Student: What surface does the binder cover on this target, a dihydrofolate reductase from Bacteria candidate phyla?

Target: MNISLIAAMSLQGVIGKDNQLPWHYPEDLKYFRAKTLGHTVVMGRNTFLSLGKPLPKRRNIVLTSNPLPGVECYLNKEDFLAAYRGEGHPDDEEVFVIGGAAAYQSFLADAKRIYLTLVKKEYQGDTYFPAFESDFDLISRDERGELDFLVYERKVF

Starting minibinder: QLFKKIYFLVWAAGAGSENTKEAIKYLEDAIKEIDELKKNETPENKKYIKDYKKVLEEFLEEEKKQ

A model of the two together, with the target as the first chain:
Amino acid sequence: MNISLIAAMSLQGVIGKDNQLPWHYPEDLKYFRAKTLGHTVVMGRNTFLSLGKPLPKRRNIVLTSNPLPGVECYLNKEDFLAAYRGEGHPDDEEVFVIGGAAAYQSFLADAKRIYLTLVKKEYQGDTYFPAFESDFDLISRDERGELDFLVYERKVF
Amino acid sequence: QLFKKIYFLVWAAGAGSENTKEAIKYLEDAIKEIDELKKNETPENKKYIKDYKKVLEEFLEEEKKQ
């Protein structure tokens, strides 16, 4: 199992304000869908509540102490990983952490790869992507107007 | 909650269907829903909604080509 984080952030690392995205870039939504379709996605409670229902053709995992009807929930990362590893998935299967900030922070130490859309503008926000660059190398940059699609991989020593 | 609903429409677009006819119907319904969502919106929000609708239309065209 390979754990990946997928997020969009501003130049200052903002990923949200008042539990919402401060920007509107349809190309980021297309990228997100293209990367996650057919994979397991893991998210916090507030991120799921923003969706309102599970994303189709993806196994949806919600980390919450207050389980929600109609979606697969685990108390925390450790409970999810224990259950997932017991299922006998391929070694190279990719699992995507899709937010929010607490989920990114929790999975950062386990992540092999970060898919990061850089919005090349400043935005005020209350939620930030965790510091990661000391442990990851930039391996790809795809520049598309106001967005850069970045891929980072964990440093191998 | 307007853009949260739009994000779901784009992220879910066609993905819940096992066949082309169902995927096309889903996309057509999503495009109708996004048109309803814009009816009482500001000019700025209508511009953003138009951009998201264009993405749904691209997905619909891709699905029809299968």
């Amino acid at each position: 199992m390979n754990i990946s984080l997928i997020a969009a952030m501003s130049l200052q690392g903002v990923i949200g304000k008042d539990n919402q995205l401060p920007w509107h870039y349809p190309e980021d939504l297309k990228y997100f869908r293209a990367k996650t379709l057919g994979h397991t996605v893991v998210m916090g409670r507030n991120t799921f509540l923003s969706l309102g229902k599970p994303l189709p053709k993806r196994r949806n995992i919600v980390l919450t102490s207050n389980p929600l009807p109609g979606v697969e929930c685990y108390l925390n990362k450790e409970d999810f990983l224990a259950a997932y590893r017991g299922e006998g998935h391929p070694d190279d299967e990719e699992v995507f952490v899709i937010g929010g900030a607490a989920a990114y922070q929790s999975f950062l130490a386990d992540a092999k790869r970060i898919y990061l859309t850089l919005v090349k503008k400043e935005y005020q926000g209350d939620t930030y992507f965790p510091a990661f660059e000391s442990d990851f190398d930039l391996i790809s940059r795809d520049e598309r107007g106001e967005l850069d699609f970045l891929v980072y991989e964990r440093k191998v020593f | 909650q307007l853009f949260k609903k739009i994000y779901f429409l784009v992220w879910a677009a066609g993905a819940g269907s096992e066949n082309t006819k169902e995927a096309i119907k889903y996309l057509e319904d999503a495009i109708k829903e996004i048109d309803e969502l814009k009816k009482n919106e500001t000019p700025e929000n209508k511009k953003y909604i138009k951009d998201y609708k264009k993405v749904l239309e691209e997905f619909l065209e891709e699905e029809k080509k299968q």

Tutor: It covers a patch of helices and loops, with hydrophobic L29, F32 and L55, the ring of H24, and basic K30, R33, K57 and R58. The binder presents helix 1, the following loop and helix 3. All structures and binding effects here are computed predictions, not experimental findings.

Student: Then mutations refer to the binder, their contacts to the target, and each trial is compared with the working design, the best so far. Binder F8 lies against K53 and L55. How would binding shift with F8->Y?

Tutor: It is predicted to weaken. No reliable placement emerges, so what the added hydroxyl does is unclear.

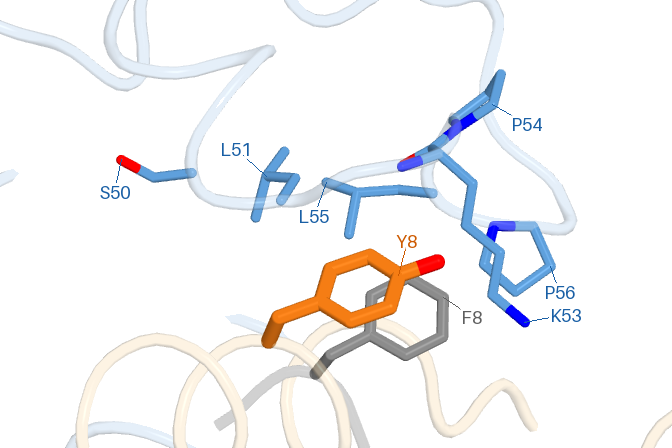
F8->Y near target K53, P54 and L55, with the old side chain gray, the new one orange and target residues blue. Here and below, any dashes link polar atoms that lie close in one sampled model; the text goes by what most predictions agree on, which may be fewer bonds.

Student: Binder F3 touches H24, S17 makes a backbone hydrogen bond to K57, and E58 forms a salt bridge with K30. How do F3->Y, S17->D and E58->D together alter the interaction?

Tutor: The predicted interaction is greatly diminished. The complex is uncertain, and this trial cannot separate the mutations' effects.

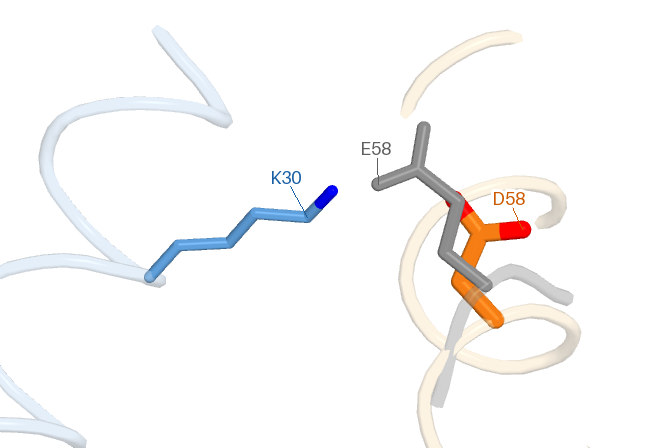
E58->D beside target K30.

Student: Binder D51 only grazes P26. What's D51->T likely to do to binding?

Tutor: Likely diminish it sharply, with no dependable pose. So slight a contact doesn't explain that; perhaps the charge matters, or β-branched threonine suits helix 3 poorly.

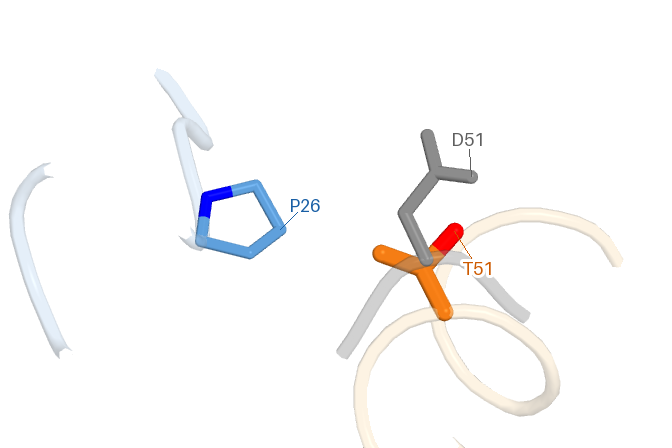
D51->T beside target P26.

Student: Binder Y52 rests on H24, P26 and L29. Does the Y52->N variant show enhanced affinity?

Tutor: No, predicted affinity is diminished. Its placement is unresolved, but asparagine is probably too small and polar to cover that surface.

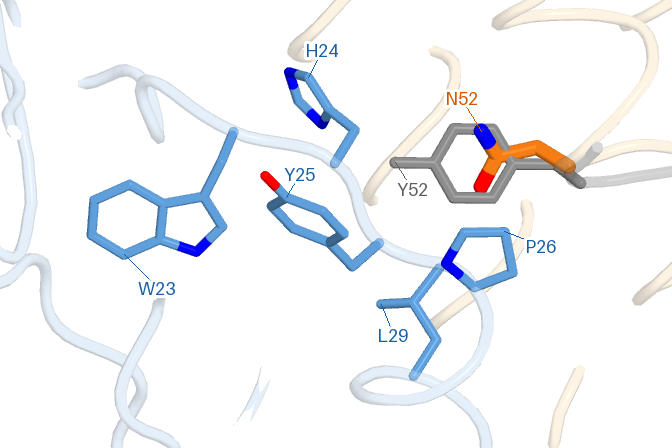
Y52->N near target H24, P26 and L29.

Student: Tell me plainly whether E58->D alone, at the salt bridge to K30, helps or harms.

Tutor: It harms predicted binding, though less than the triple mutation. The pose is unreliable. Aspartate keeps the charge but is a carbon shorter, so it may reach the lysine less well.

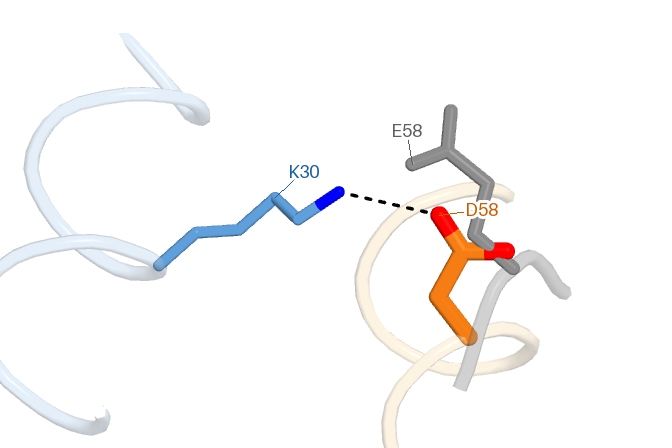
E58->D with target K30.

Student: Binder Y48 leans on H24. In the model, does Y48->S tighten or loosen the complex?

Tutor: It loosens the modelled complex, leaving no trustworthy arrangement. Serine presumably cannot replace a broad ring against the histidine.

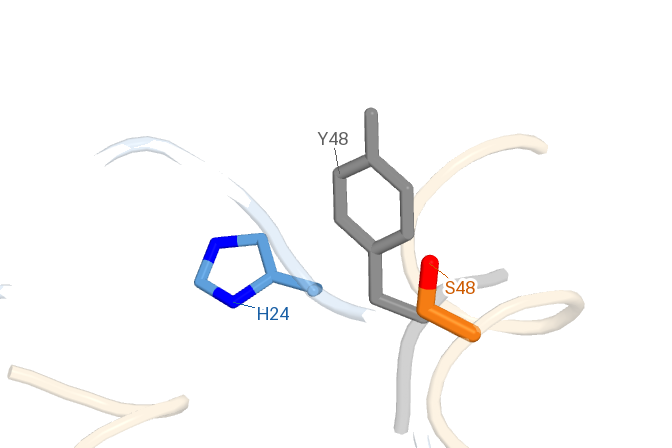
Y48->S beside target H24.

Student: Binder A12 sits against P56. How would binding shift with A12->W?

Tutor: It would likely weaken. The geometry is uncertain, but an indole may be too bulky where a methyl group already meets the target.

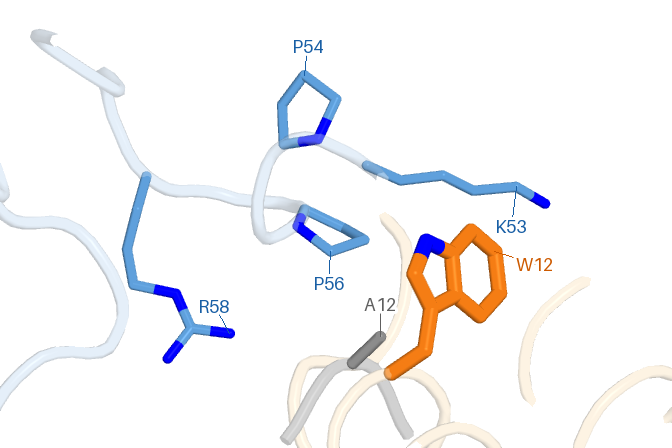
A12->W near target P54, P56 and R58.

Student: Binder W11 contacts L29, F32, L51 and L55, and its backbone hydrogen-bonds to R58. How does W11->I alter the interaction?

Tutor: The predicted interaction is enhanced, and W11->I enters the working design. I11 keeps those contacts except L51. Binder F8 gains P54, while Y7 loses L21 and E58 comes near the like charge of target E27. A more compact hydrophobic side chain may let helix 1 settle better.

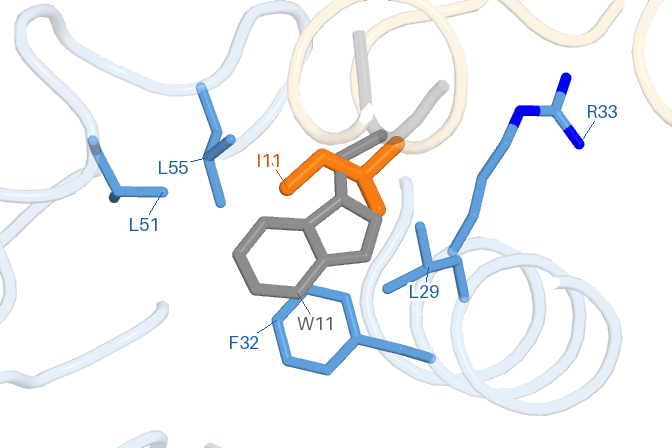
W11->I among target L29, F32, L51 and L55.

Student: Binder A12 still meets P56. What's A12->V likely to do?

Tutor: Likely diminish binding. V12 keeps P56 and binder Y7 regains L21, but F8 loses P54 and L55, and Y52 loses a hydrogen bond it now makes to H24. As with tryptophan, extra bulk seems to displace the binder.

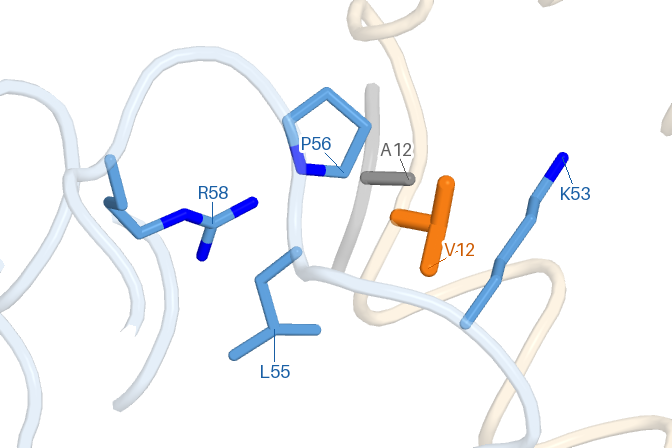
A12->V near target L55, P56 and R58.

Student: Binder F3 lies on H24. Does F3->P give enhanced affinity?

Tutor: No, predicted affinity falls steeply, and no credible pose remains. Proline removes the aromatic ring and may also disturb the start of helix 1.

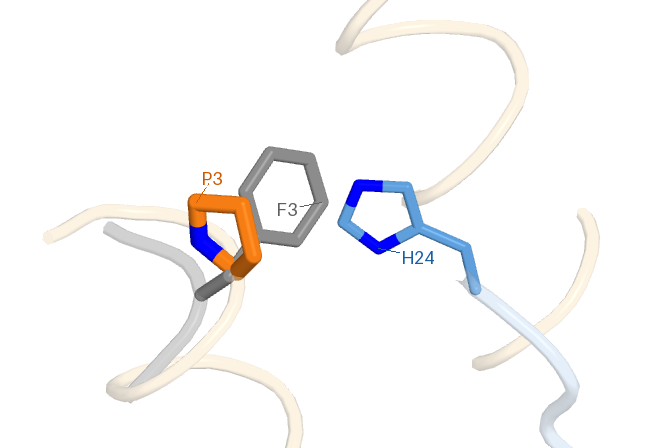
F3->P beside target H24, with the variant laid onto the earlier design's pose.

Student: Does F3->A, at that same H24 contact, help or harm?

Tutor: It harms predicted binding severely, again without a settled placement. Alanine suits helices, so losing the ring is the likelier problem in both cases.

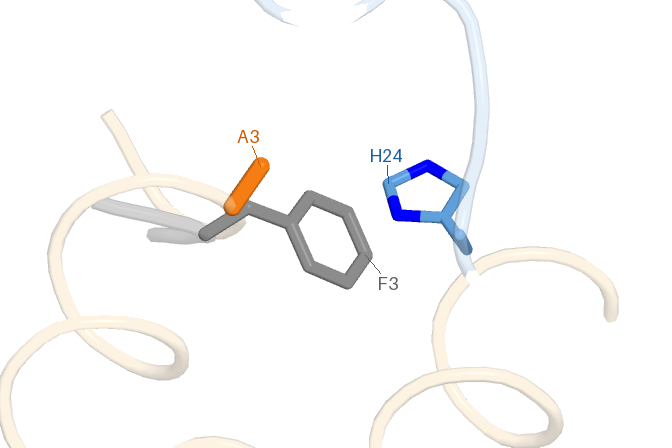
F3->A beside target H24, with the variant overlaid on the earlier design's pose.

Student: And does F3->Y alone, against H24, tighten or loosen the modelled complex?

Tutor: It loosens it, though less than proline or alanine. Y3 keeps H24 and adds Q20, but binder Y7 loses its hydrogen bond to H24, F8 loses P54, and V55 loses P26. The ring appears useful, while the hydroxyl may nudge the binder out of position.

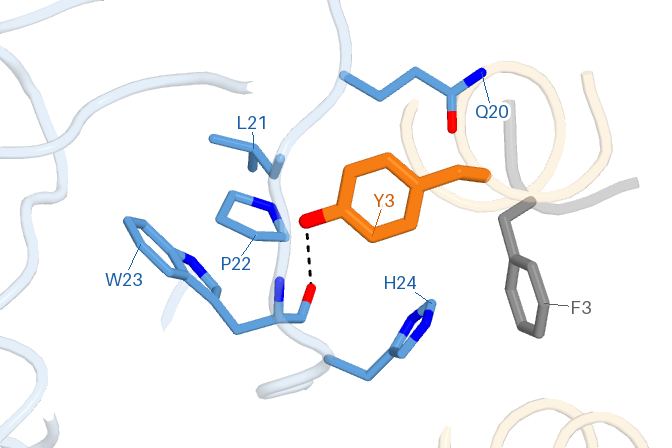
F3->Y near target Q20 and H24.

Student: Binder Y52 hydrogen-bonds to H24 and covers H24, P26 and L29. How would binding shift with Y52->I?

Tutor: It would probably weaken greatly. The prediction cannot place it firmly. Isoleucine, like asparagine, lacks tyrosine's ring and reach, so hydrophobicity alone seems insufficient.

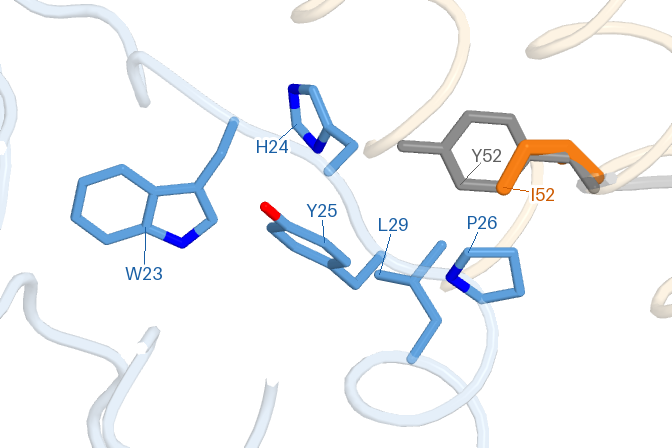
Y52->I near target H24, P26 and L29.

Student: Binder Q1 brushes Q20, G14 brushes R33, and Y52 has those same contacts. How do Q1->S, G14->Y and Y52->W alter the interaction?

Tutor: The predicted interaction is much diminished, with no convincing pose. Tryptophan could crowd the site, or the loop could need glycine's flexibility, but no mutation can be singled out.

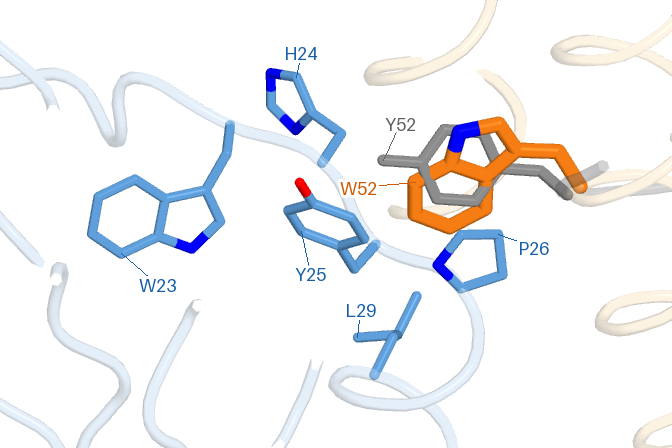
Y52->W near target H24, P26 and L29.

Student: Binder F8 now touches K53, P54, L55 and P56. What's F8->Y likely to do here?

Tutor: Likely enhance binding, and it joins W11->I in the working design. Y8 stays against K53 and L55 and hydrogen-bonds to the P54 backbone, while binder Y7 regains L21. The same mutation fared worse alongside W11, so I11 may position the ring where its hydroxyl finds a partner.

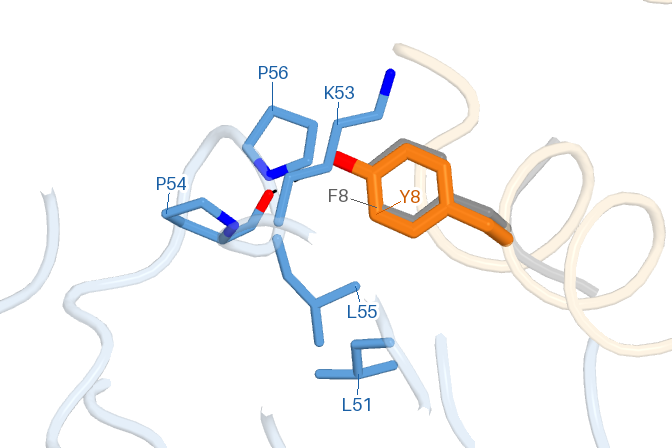
F8->Y near target K53, P54 and L55.

Student: Binder V10 nestles against L29. Does V10->N give enhanced affinity?

Tutor: No, predicted affinity is far lower, and the placement is doubtful. A polar amide against leucine would probably give up water without gaining a hydrogen bond.

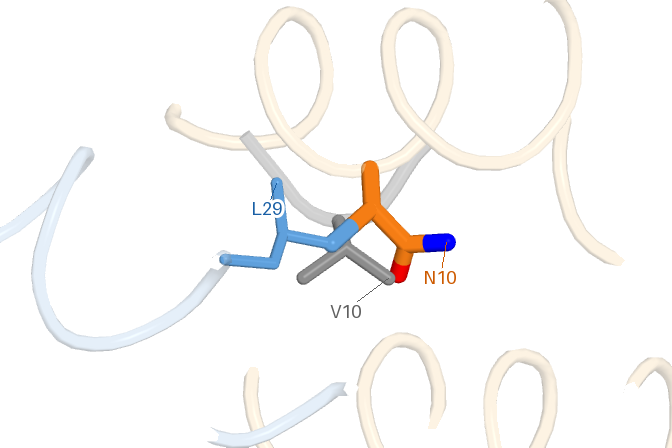
V10->N beside target L29.

Student: Binder F59 lies along K30 and R33. Does F59->L help or harm?

Tutor: It harms predicted binding badly. No firm pose shows why, but an aromatic face may suit these long, positively charged side chains better than leucine does.

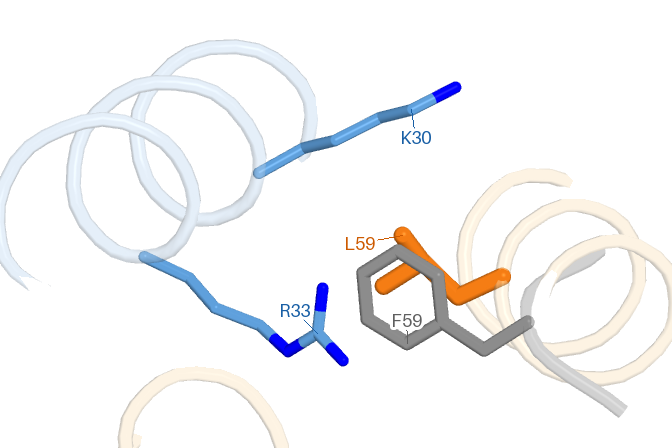
F59->L near target K30 and R33.

Student: Binder K4 touches Q20. Y7 contacts L21 and L29 and hydrogen-bonds to H24 and the W23 backbone. A15 skims R33 and L37. Do K4->Q, Y7->K and A15->D tighten or loosen the complex?

Tutor: They tighten the modelled complex, and all are kept. Q4 touches S50 and hydrogen-bonds to the backbones of L49 and S50. K7 retains W23 and L29 but gives up L21 and H24. D15 forms salt bridges with R33 and R58, contacts L37, P56 and K57, and makes a backbone hydrogen bond to K57. Binder A13 loses its backbone bond to R33. An acid among arginines is a plausible source of the gain, but no mutation is isolated.

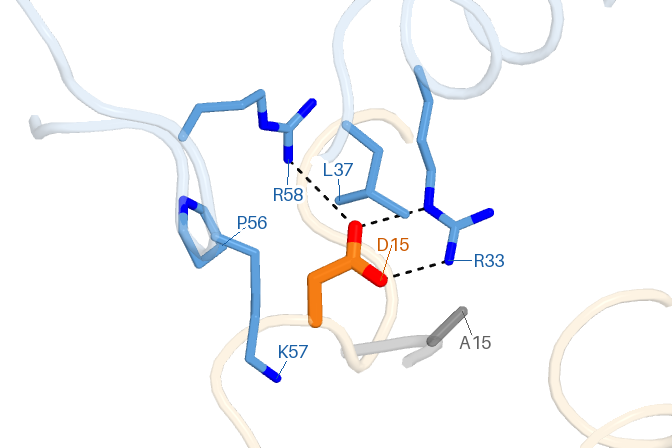
A15->D near target R33, K57 and R58, with the old binder laid onto the new pose.

Student: Which design comes out best overall?

Tutor: This one, carrying K4->Q, Y7->K, F8->Y, W11->I and A15->D. Its predicted binding is far better than the starting design's, and its interface is modelled with confidence.

Final minibinder: QLFQKIKYLVIAAGDGSENTKEAIKYLEDAIKEIDELKKNETPENKKYIKDYKKVLEEFLEEEKKQ

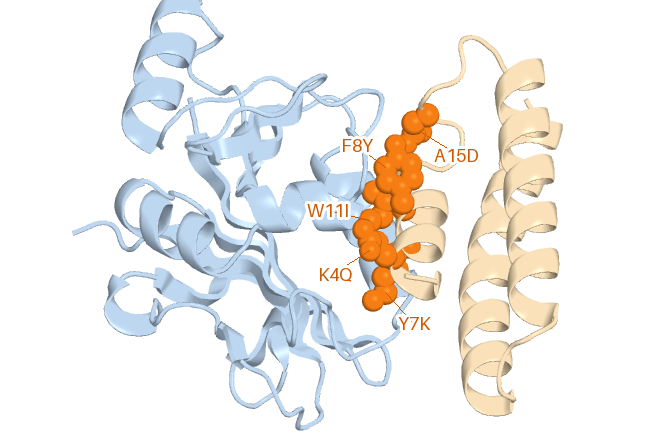
The final complex, with the target pale blue, the binder pale orange and side chains that differ from the start as orange spheres.

Student: So what does this target want from a binder?

Tutor: The predictions favor compact hydrophobic side chains, binder V10 and I11, against target L29, with I11 also reaching F32 and L55. Around target H24 and P26 they favor aromatic rings: binder F3, Y48 and Y52. Position 12 does best as a small alanine against target P56, and position 8 as tyrosine bonding to the target backbone, provided I11 is present.

Along the target's basic edge, they favor binder F59 and the long acid E58 at K30, and keeping D51 near P26. Binder D15 between target R33 and R58 is supported only together with Q4 and K7, which bond to the target backbone.

They argue against removing those rings, adding a hydroxyl at binder position 3, putting a polar group at 10, adding bulk at 12 or shortening the acid at 58.